# Shaping a minibinder against a Stenotrophomonas type III secretion protein

The target is a type III secretion protein from Stenotrophomonas.

Target sequence: MVHDAMRIAYAPAAYYRPWQALYANANHEQQRWLNGALIRQRRLPMPTSLAPPPELLPRRLIGLWPRLPQVASLMAAARLRDWLPSQRGCAALPPTLHAFMRAGHASQPASVVPAHTDADLADTLLLWGGAEVQALAPQLPSWLSARLSLPFASAPADPARPPTGERADLDLFWTAVTYVEKLS

Starting binder: MKTIEEYFKEYPEYKKTKKYSKGFEEANLSEETIKNFIELLRLVPELKEEYKEFYEKYEYLYNQ

Folding the sequences together gives this model.
């Protein structure tokens, strides 16, 4: 728990989406500098304590942080379940995502859907679901909420940004988390 | 309850990250480290602009 919180707080470049390939290929000193540079560039708030939060949501987010992209993609698949089957590339998406998409979620399908683009479908789902995950931010300590967008940060080649989530769908979020934990 | 300083003793690898979050002009950098940072700046245009003076001063090390 504490080491996970240290990594989230002090190694943001490890999960900053635009630097994914760069960070993976960097040596340890380069990685430390990338992490420090990102903290400085983004003025990321630093935690005053790394003790486990008493609240369930931030505590669970710290533990599942590396899986947030997968959780987000599943949430998007569920929300876009009426749109996604007609899209080019849908058949190539993972079978586990297809199963989750069809699981009979109570959450309403999205009323606004992604625009037609040549963008990669997996990236579209990631960024769309990332907006759903980022809606959790008001329930988090500032140092966590400031970092929550980093796994979903846009790059120049990405599809147009999805609408900002207006309200967190906690039931869908926890359903997706439970699903991901069962796959492990 | 441990302080953050106590956690840095347990996980010392993060001390350098904290130092670099303040900028690296304050560090006594080896030539090898400078070269590694110049390599990164060539790959990351947004950082290159922020560290333009550093890059212009040391880019010759990469071109050797």
């Amino acid at each position: 728990m504490v080491h996970d919180a240290m990594r989230i707080a002090y190694a943001p470049a490890a999960y900053y989406r635009p630097w994914q390939a760069l960070y993976a290929n960097a040596n340890h000193e380069q990685q430390r500098w990338l992490n420090g540079a990102l903290i400085r560039q983004r003025r990321l708030p630093m935690p005053t304590s790394l003790a486990p939060p008493p609240e369930l949501l931030p505590r669970r987010l710290i533990g599942l942080w590396p899986r947030l992209p997968q959780v987000a993609s599943l949430m998007a698949a569920a929300r876009l379940r009426d749109w996604l089957p007609s899209q080019r590339g849908c058949a190539a998406l993972p079978p586990t995502l297809h199963a989750f998409m069809r699981a009979g979620h109570a959450s309403q399908p999205a009323s606004v859907v992604p625009a037609h683009t040549d963008a990669d479908l997996a990236d579209t789902l990631l960024l769309w679901g990332g907006a759903e995950v980022q809606a959790l931010a008001p329930q988090l300590p500032s140092w966590l909420s400031a970092r929550l967008s980093l796994p979903f940060a846009s790059a120049p080649a990405d599809p147009a940004r999805p609408p900002t989530g207006e309200r967190a769908d906690l039931d869908l979020f926890w359903t997706a988390v439970t699903y991901v934990e069962k796959l492990s | 309850m441990k302080t953050i300083e106590e956690y840095f003793k347990e996980y010392p690898e993060y001390k350098k990250t904290k130092k670099y979050s303040k900028g690296f002009e304050e560090a006594n950098l080896s030539e090898e480290t400078i070269k590694n940072f110049i390599e990164l700046l060539r790959l990351v245009p947004e950082l290159k602009e922020e560290y333009k003076e550093f890059y212009e001063k040391y880019e010759y090390l990469y071109n050797q």

Every structure and every verdict on binding here comes from computation, with nothing measured.

## Contacts with target Arg40, Trp33 and Met6

Changing binder Glu50 to Asn yields a variant predicted to grip the target about as firmly as the starting design, which serves as the baseline. Glu50, in helix 4, forms a salt bridge with target Arg40, whereas the shorter, neutral Asn only grazes target Gln41. The bridge therefore seems to contribute little. The edit is not kept.

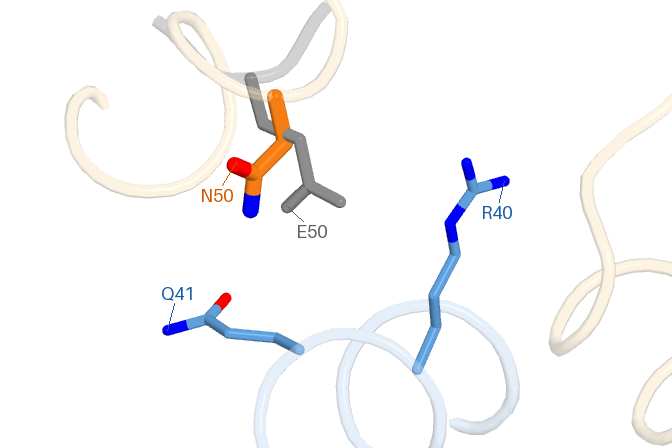
Binder Glu50 to Asn beside target Arg40 and Gln41, with the old side chain gray, the new one orange and target residues blue. In every panel, a dashed line is a polar contact in that particular model; the text goes by what most predictions agree on, which may be fewer bonds.

The variant containing Phe37 to Ile and Leu40 to Phe is modelled to bind far more loosely. In binder helix 3, Phe37 lies against target Glu29 and Trp33, and Leu40 fits among target Leu22, Gln30, Trp33 and Leu34. After the edits, the binder cannot be placed reliably. Both replacements are hydrophobic, which suggests that shape matters here, though neither can be blamed alone.

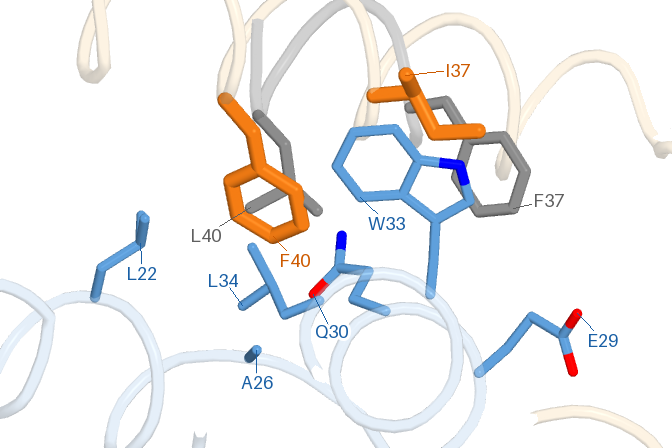
Binder Phe37 to Ile and Leu40 to Phe, with target Leu22, Glu29, Gln30, Trp33 and Leu34.

The predicted outcome of Tyr11 to Gln is a large loss of binding. Tyr11, in the loop after binder helix 1, covers target His3 and Met6, while the Gln variant finds no convincing position on the target. A flexible amide probably cannot replace the broad face that a ring offers to histidine and methionine.

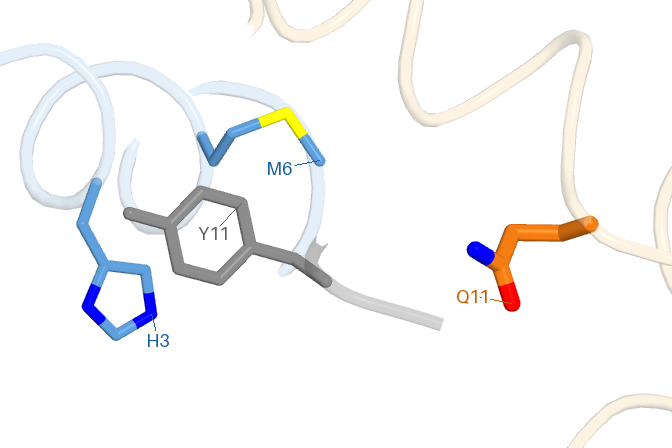
Binder Tyr11 to Gln near target His3 and Met6, with the variant laid onto the baseline pose.

Changing Tyr20 to Ser is expected to make binding much weaker. From binder helix 2, Tyr20 hydrogen-bonds to target Glu29 and rests against Glu29, Arg32 and Trp33 in that same target helix. With Ser, no dependable complex emerges. Ser retains a hydroxyl, but presumably lacks the reach and surface of the ring.

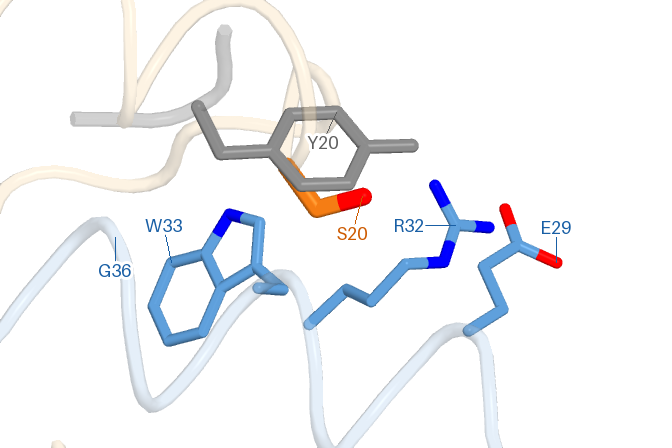
Binder Tyr20 to Ser, with target Glu29, Arg32, Trp33 and Gly36.

## The target surface around Asn35 and Ala37

If Thr17 is changed to Val, the binder is predicted to bind far better. Thr17, in helix 2, touches target Asn35, and Val keeps that contact while adding target Tyr10 and Arg32. The edit trades a hydroxyl for a methyl at nearly constant size, which likely suits an aromatic ring and the aliphatic stem of an arginine. This variant becomes the baseline.

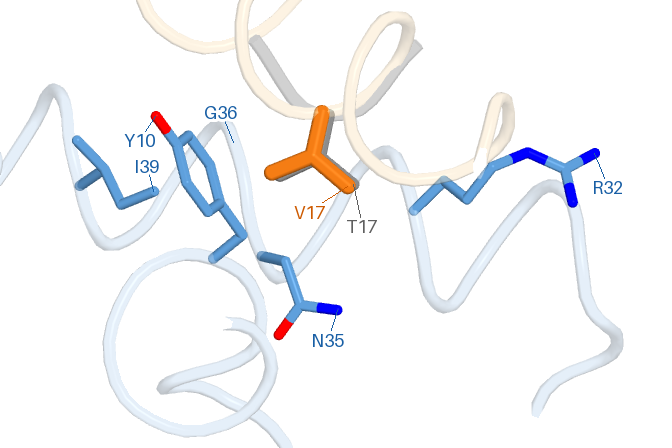
Binder Thr17 to Val among target Tyr10, Arg32 and Asn35.

Leu47 to Gly yields a binder with a far weaker computed grip than the new baseline. Leu47, in helix 4, sits against target Trp19 and Ala37. Gly merely brushes target Leu22, and neighbouring binder Glu46 loses its hydrogen bond to target Trp19. Removing the side chain probably leaves a hydrophobic gap and may also loosen the helix.

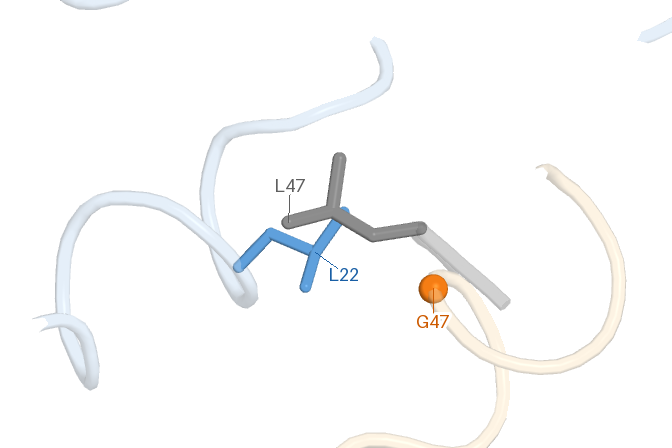
Binder Leu47 to Gly near target Leu22, with the old binder laid onto the new pose.

The sequence containing Ser21 to Ala binds with essentially unchanged predicted tightness. Either residue at this helix 2 position nestles against target Gly36 and Ile39, so the hydroxyl appears dispensable. The baseline retains Ser.

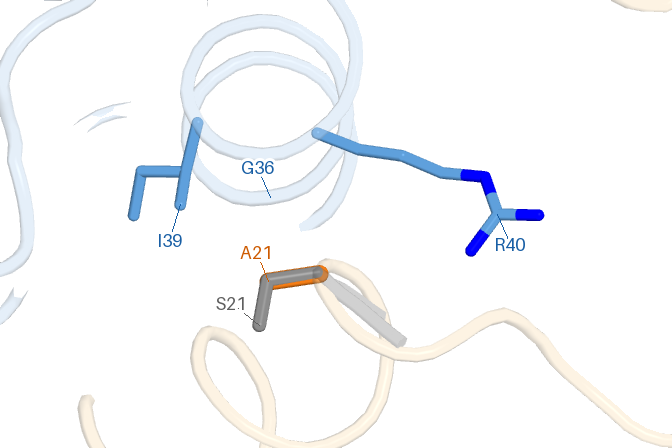
Binder Ser21 to Ala, with target Gly36, Ile39 and Arg40.

## Binder helices 2 and 3 and the loop between them

The computed result of Tyr14 to Ser together with Phe37 to Tyr is a large loss of binding. Binder Tyr14 spans target Met6, Arg7 and Tyr10, and binder Phe37 meets target Glu29 and Trp33. The variant has no trustworthy placement. Losing one ring, adding a hydroxyl to the other, or both could be responsible.

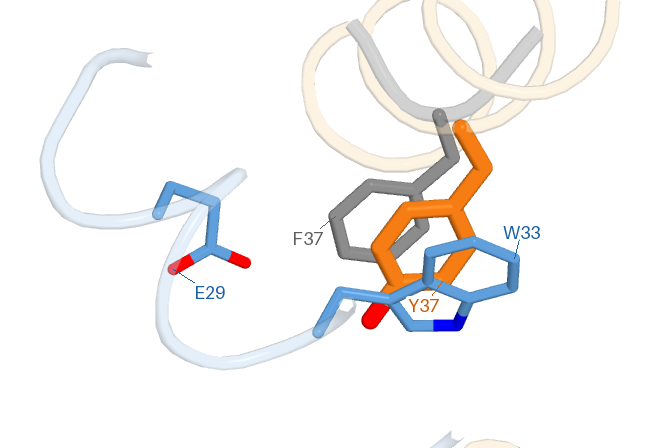
Binder Phe37 to Tyr beside target Glu29 and Trp33.

Adding Glu26 to Pro and Thr33 to Ser is predicted to make binding tighter. In binder helix 3, Thr33 hardly reaches target Glu29, but Ser hydrogen-bonds to it and touches target Trp33. Loop position 26 makes no lasting target contact before or after, although Pro may stiffen the loop.

The wider interface shifts too. Binder Tyr14 gains contact with target His3, binder Leu29 meets target Trp33, and binder Tyr20 gains a backbone hydrogen bond with target Arg40. Binder Asn36, Leu40 and Leu41 give up packing against target Gln30, Leu22 and Trp33, respectively. The credit cannot be divided between the edits, and both enter the baseline.

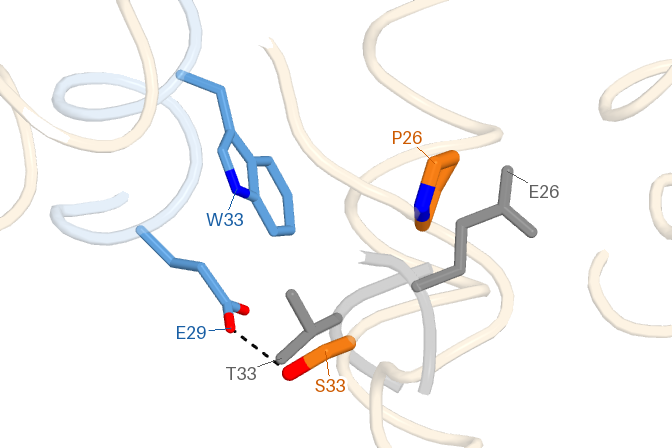
Binder Glu26 to Pro and Thr33 to Ser, with target Glu29 and Trp33.

If Lys19 is changed to Leu, the binder is expected to bind worse. Neither residue at this helix 2 position steadily touches the target. Some contacts appear elsewhere, while those of binder Tyr14 with target His3, binder Tyr20 with target Arg40 and binder Ser33 with target Trp33 disappear. Local contacts do not explain the result, so the effect may be indirect.

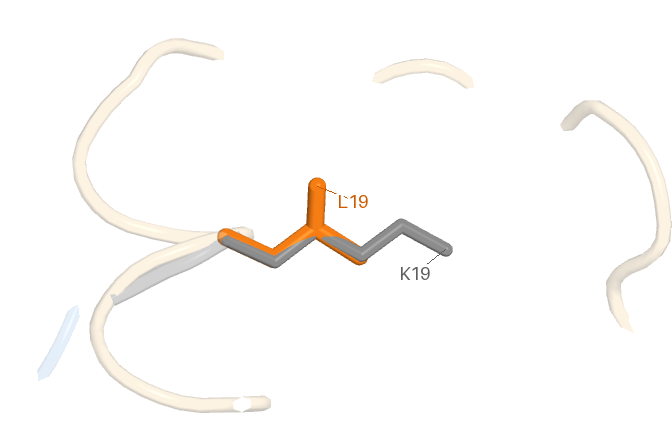
Binder Lys19 to Leu, with no target residue close enough to draw.

## Contacts with target Leu50, Tyr10 and Trp33

Ile4 to Gly with Val17 to Ala yields a binder modelled to hold the target far less firmly. Ile4, in helix 1, lies on target loop residues Thr48 and Leu50, and Gly loses both. Ala17 only skims target Tyr10, Arg32, Asn35 and Gly36. Each edit removes nonpolar surface, so either may drive the loss, which a new contact between binder Lys18 and target Tyr10 does not offset.

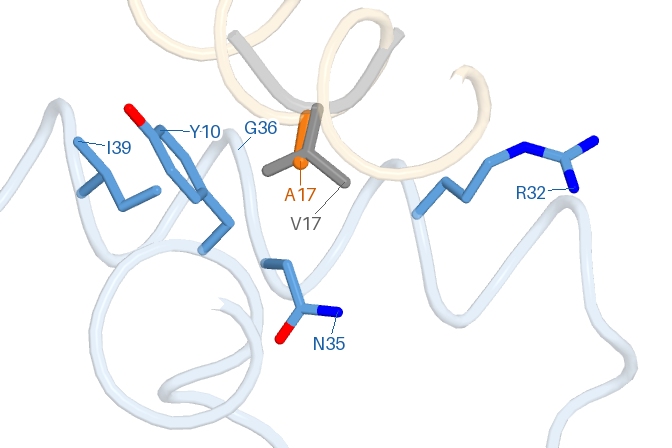
Binder Val17 to Ala among target Tyr10, Arg32, Asn35 and Gly36.

The variant containing Leu29 to Met is predicted to bind more loosely. Both side chains reach target Trp33 from the binder loop, and the variant even adds hydrogen bonds from binder Tyr20 to target Trp33 and binder Asn36 to target Asn27. The contacts leave the loss unexplained, though the more flexible Met may cost more to hold in place.

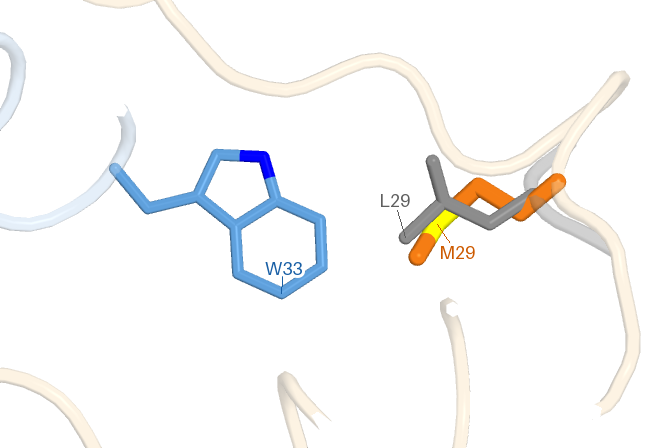
Binder Leu29 to Met beside target Trp33.

The modelled outcome of Ile4 to Leu with Glu25 to Ile is a loss of binding. Leu4 preserves the contacts with target Thr48 and Leu50, and loop position 25 has no steady target partner in either form. Among several shifts elsewhere, binder Phe24 leaves target Trp33. A disturbed loop is one plausible cause, but a poorer fit of Leu4 cannot be excluded.

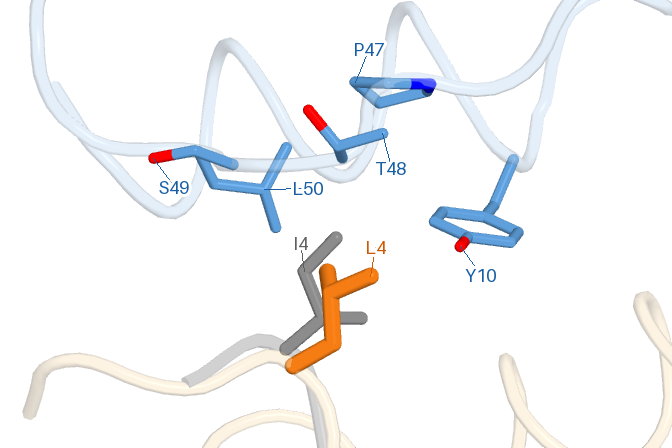
Binder Ile4 to Leu, with target Tyr10 and the target loop from Pro47 to Leu50.

## The binder residues around target Trp33

Making the Phe37 to Tyr edit alone is expected to weaken binding greatly. Both rings touch target Trp33 from helix 3, but with Tyr, binder Leu29 and Ser33 lose that tryptophan while binder Leu41 gains it. The added hydroxyl seems to upset a closely fitted cluster. This edit could account for the earlier loss when paired with Tyr14 to Ser, so the importance of binder Tyr14 remains unsettled.

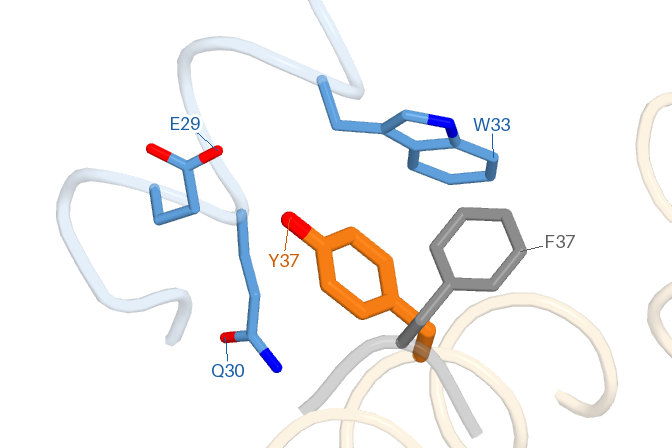
Binder Phe37 to Tyr, with target Glu29, Gln30 and Trp33.

If Ser21 to Ala and Glu25 to Ile are made together, the binder is predicted to bind worse. Ala21 still meets target Gly36 and Ile39. Ile25 now reaches target Trp33, while binder Phe24 and Ser33 lose it. Because Ala21 alone makes little difference on an earlier baseline, Ile25 is the likelier cause. Both variants carrying it separate binder Phe24 from the tryptophan, whether or not Ile makes a contact of its own.

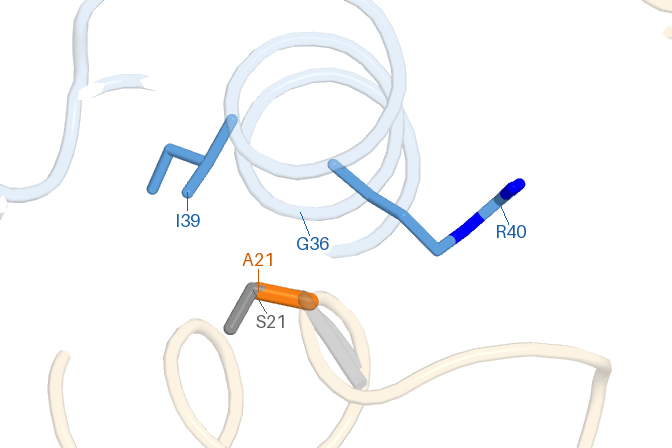
Binder Ser21 to Ala near target Gly36, Ile39 and Arg40.

Phe24 to Tyr with Ala27 to Pro yields a binder whose computed grip is much weaker. Loop residue Phe24 leans on target Trp33, whereas Tyr has no stable target contact, and binder Ser33 and Asn36 also lose the tryptophan. Position 27 has no steady partner either way. The new hydroxyl, the backbone constraint of Pro, or both may reshape the loop.

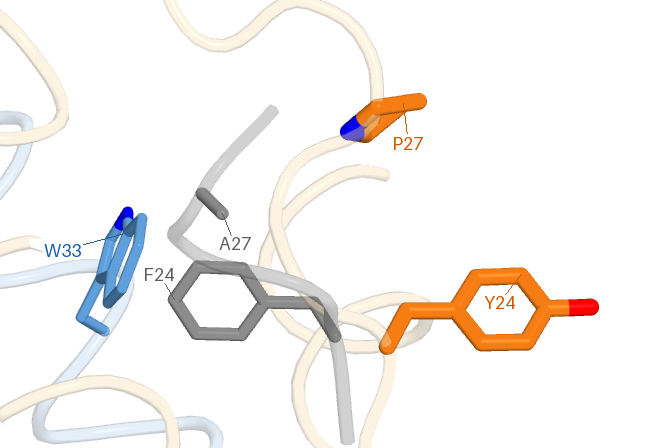
Binder Phe24 to Tyr and Ala27 to Pro, with target Trp33.

The sequence containing Phe24 to Tyr and Glu53 to Asp is predicted to bind far more loosely. Tyr24 again fails to engage target Trp33, and a new contact there from binder Pro26 does not compensate. Position 53, in helix 4, keeps its charge and has no lasting target contact. Two large losses sharing Tyr24 suggest that its hydroxyl is poorly tolerated, although that edit is never tested alone.

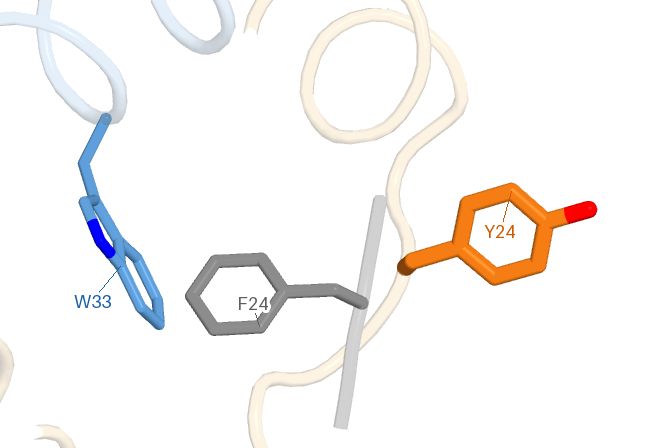
Binder Phe24 to Tyr beside target Trp33.

## The whole interface

The best design carries Thr17 to Val, Glu26 to Pro and Thr33 to Ser. It is predicted to bind far better than the starting design, and its interface is modelled with confidence.

Final binder: MKTIEEYFKEYPEYKKVKKYSKGFEPANLSEESIKNFIELLRLVPELKEEYKEFYEKYEYLYNQ

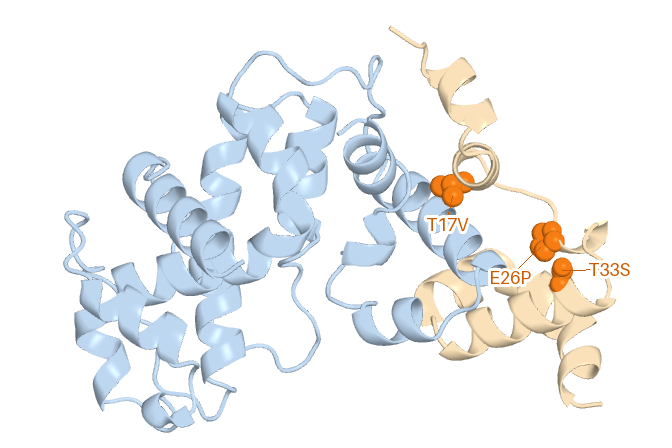
The final complex, with the target pale blue, the binder pale orange and the side chains that differ from the start as orange spheres.

The predictions favor a closely fitted, largely nonpolar surround for target Trp33, built from binder Phe24, Leu29, Phe37 and Leu40 together with the ring of Tyr20. At binder position 17, facing target Tyr10, Arg32 and Asn35, they strongly prefer Val to polar Thr. They also favor a ring at binder position 11 against target His3 and Met6, an aliphatic side chain at binder position 47 by target Ala37, and probably another at binder position 4 by target Leu50. Binder Ser33, hydrogen-bonded to target Glu29, is favored in combination with Pro26. Binder position 21 accepts Ser or Ala, and the salt bridge from binder Glu50 appears optional.

The predictions argue against cutting large contact residues down to Gly or Ser, and against adding a hydroxyl to binder Phe37 or, most likely, Phe24. They also disfavor Met at binder position 29, Leu in place of Lys19 and probably Ile in place of Glu25. On this target, added hydrophobicity seems to help only where the side chain fits the surface it faces.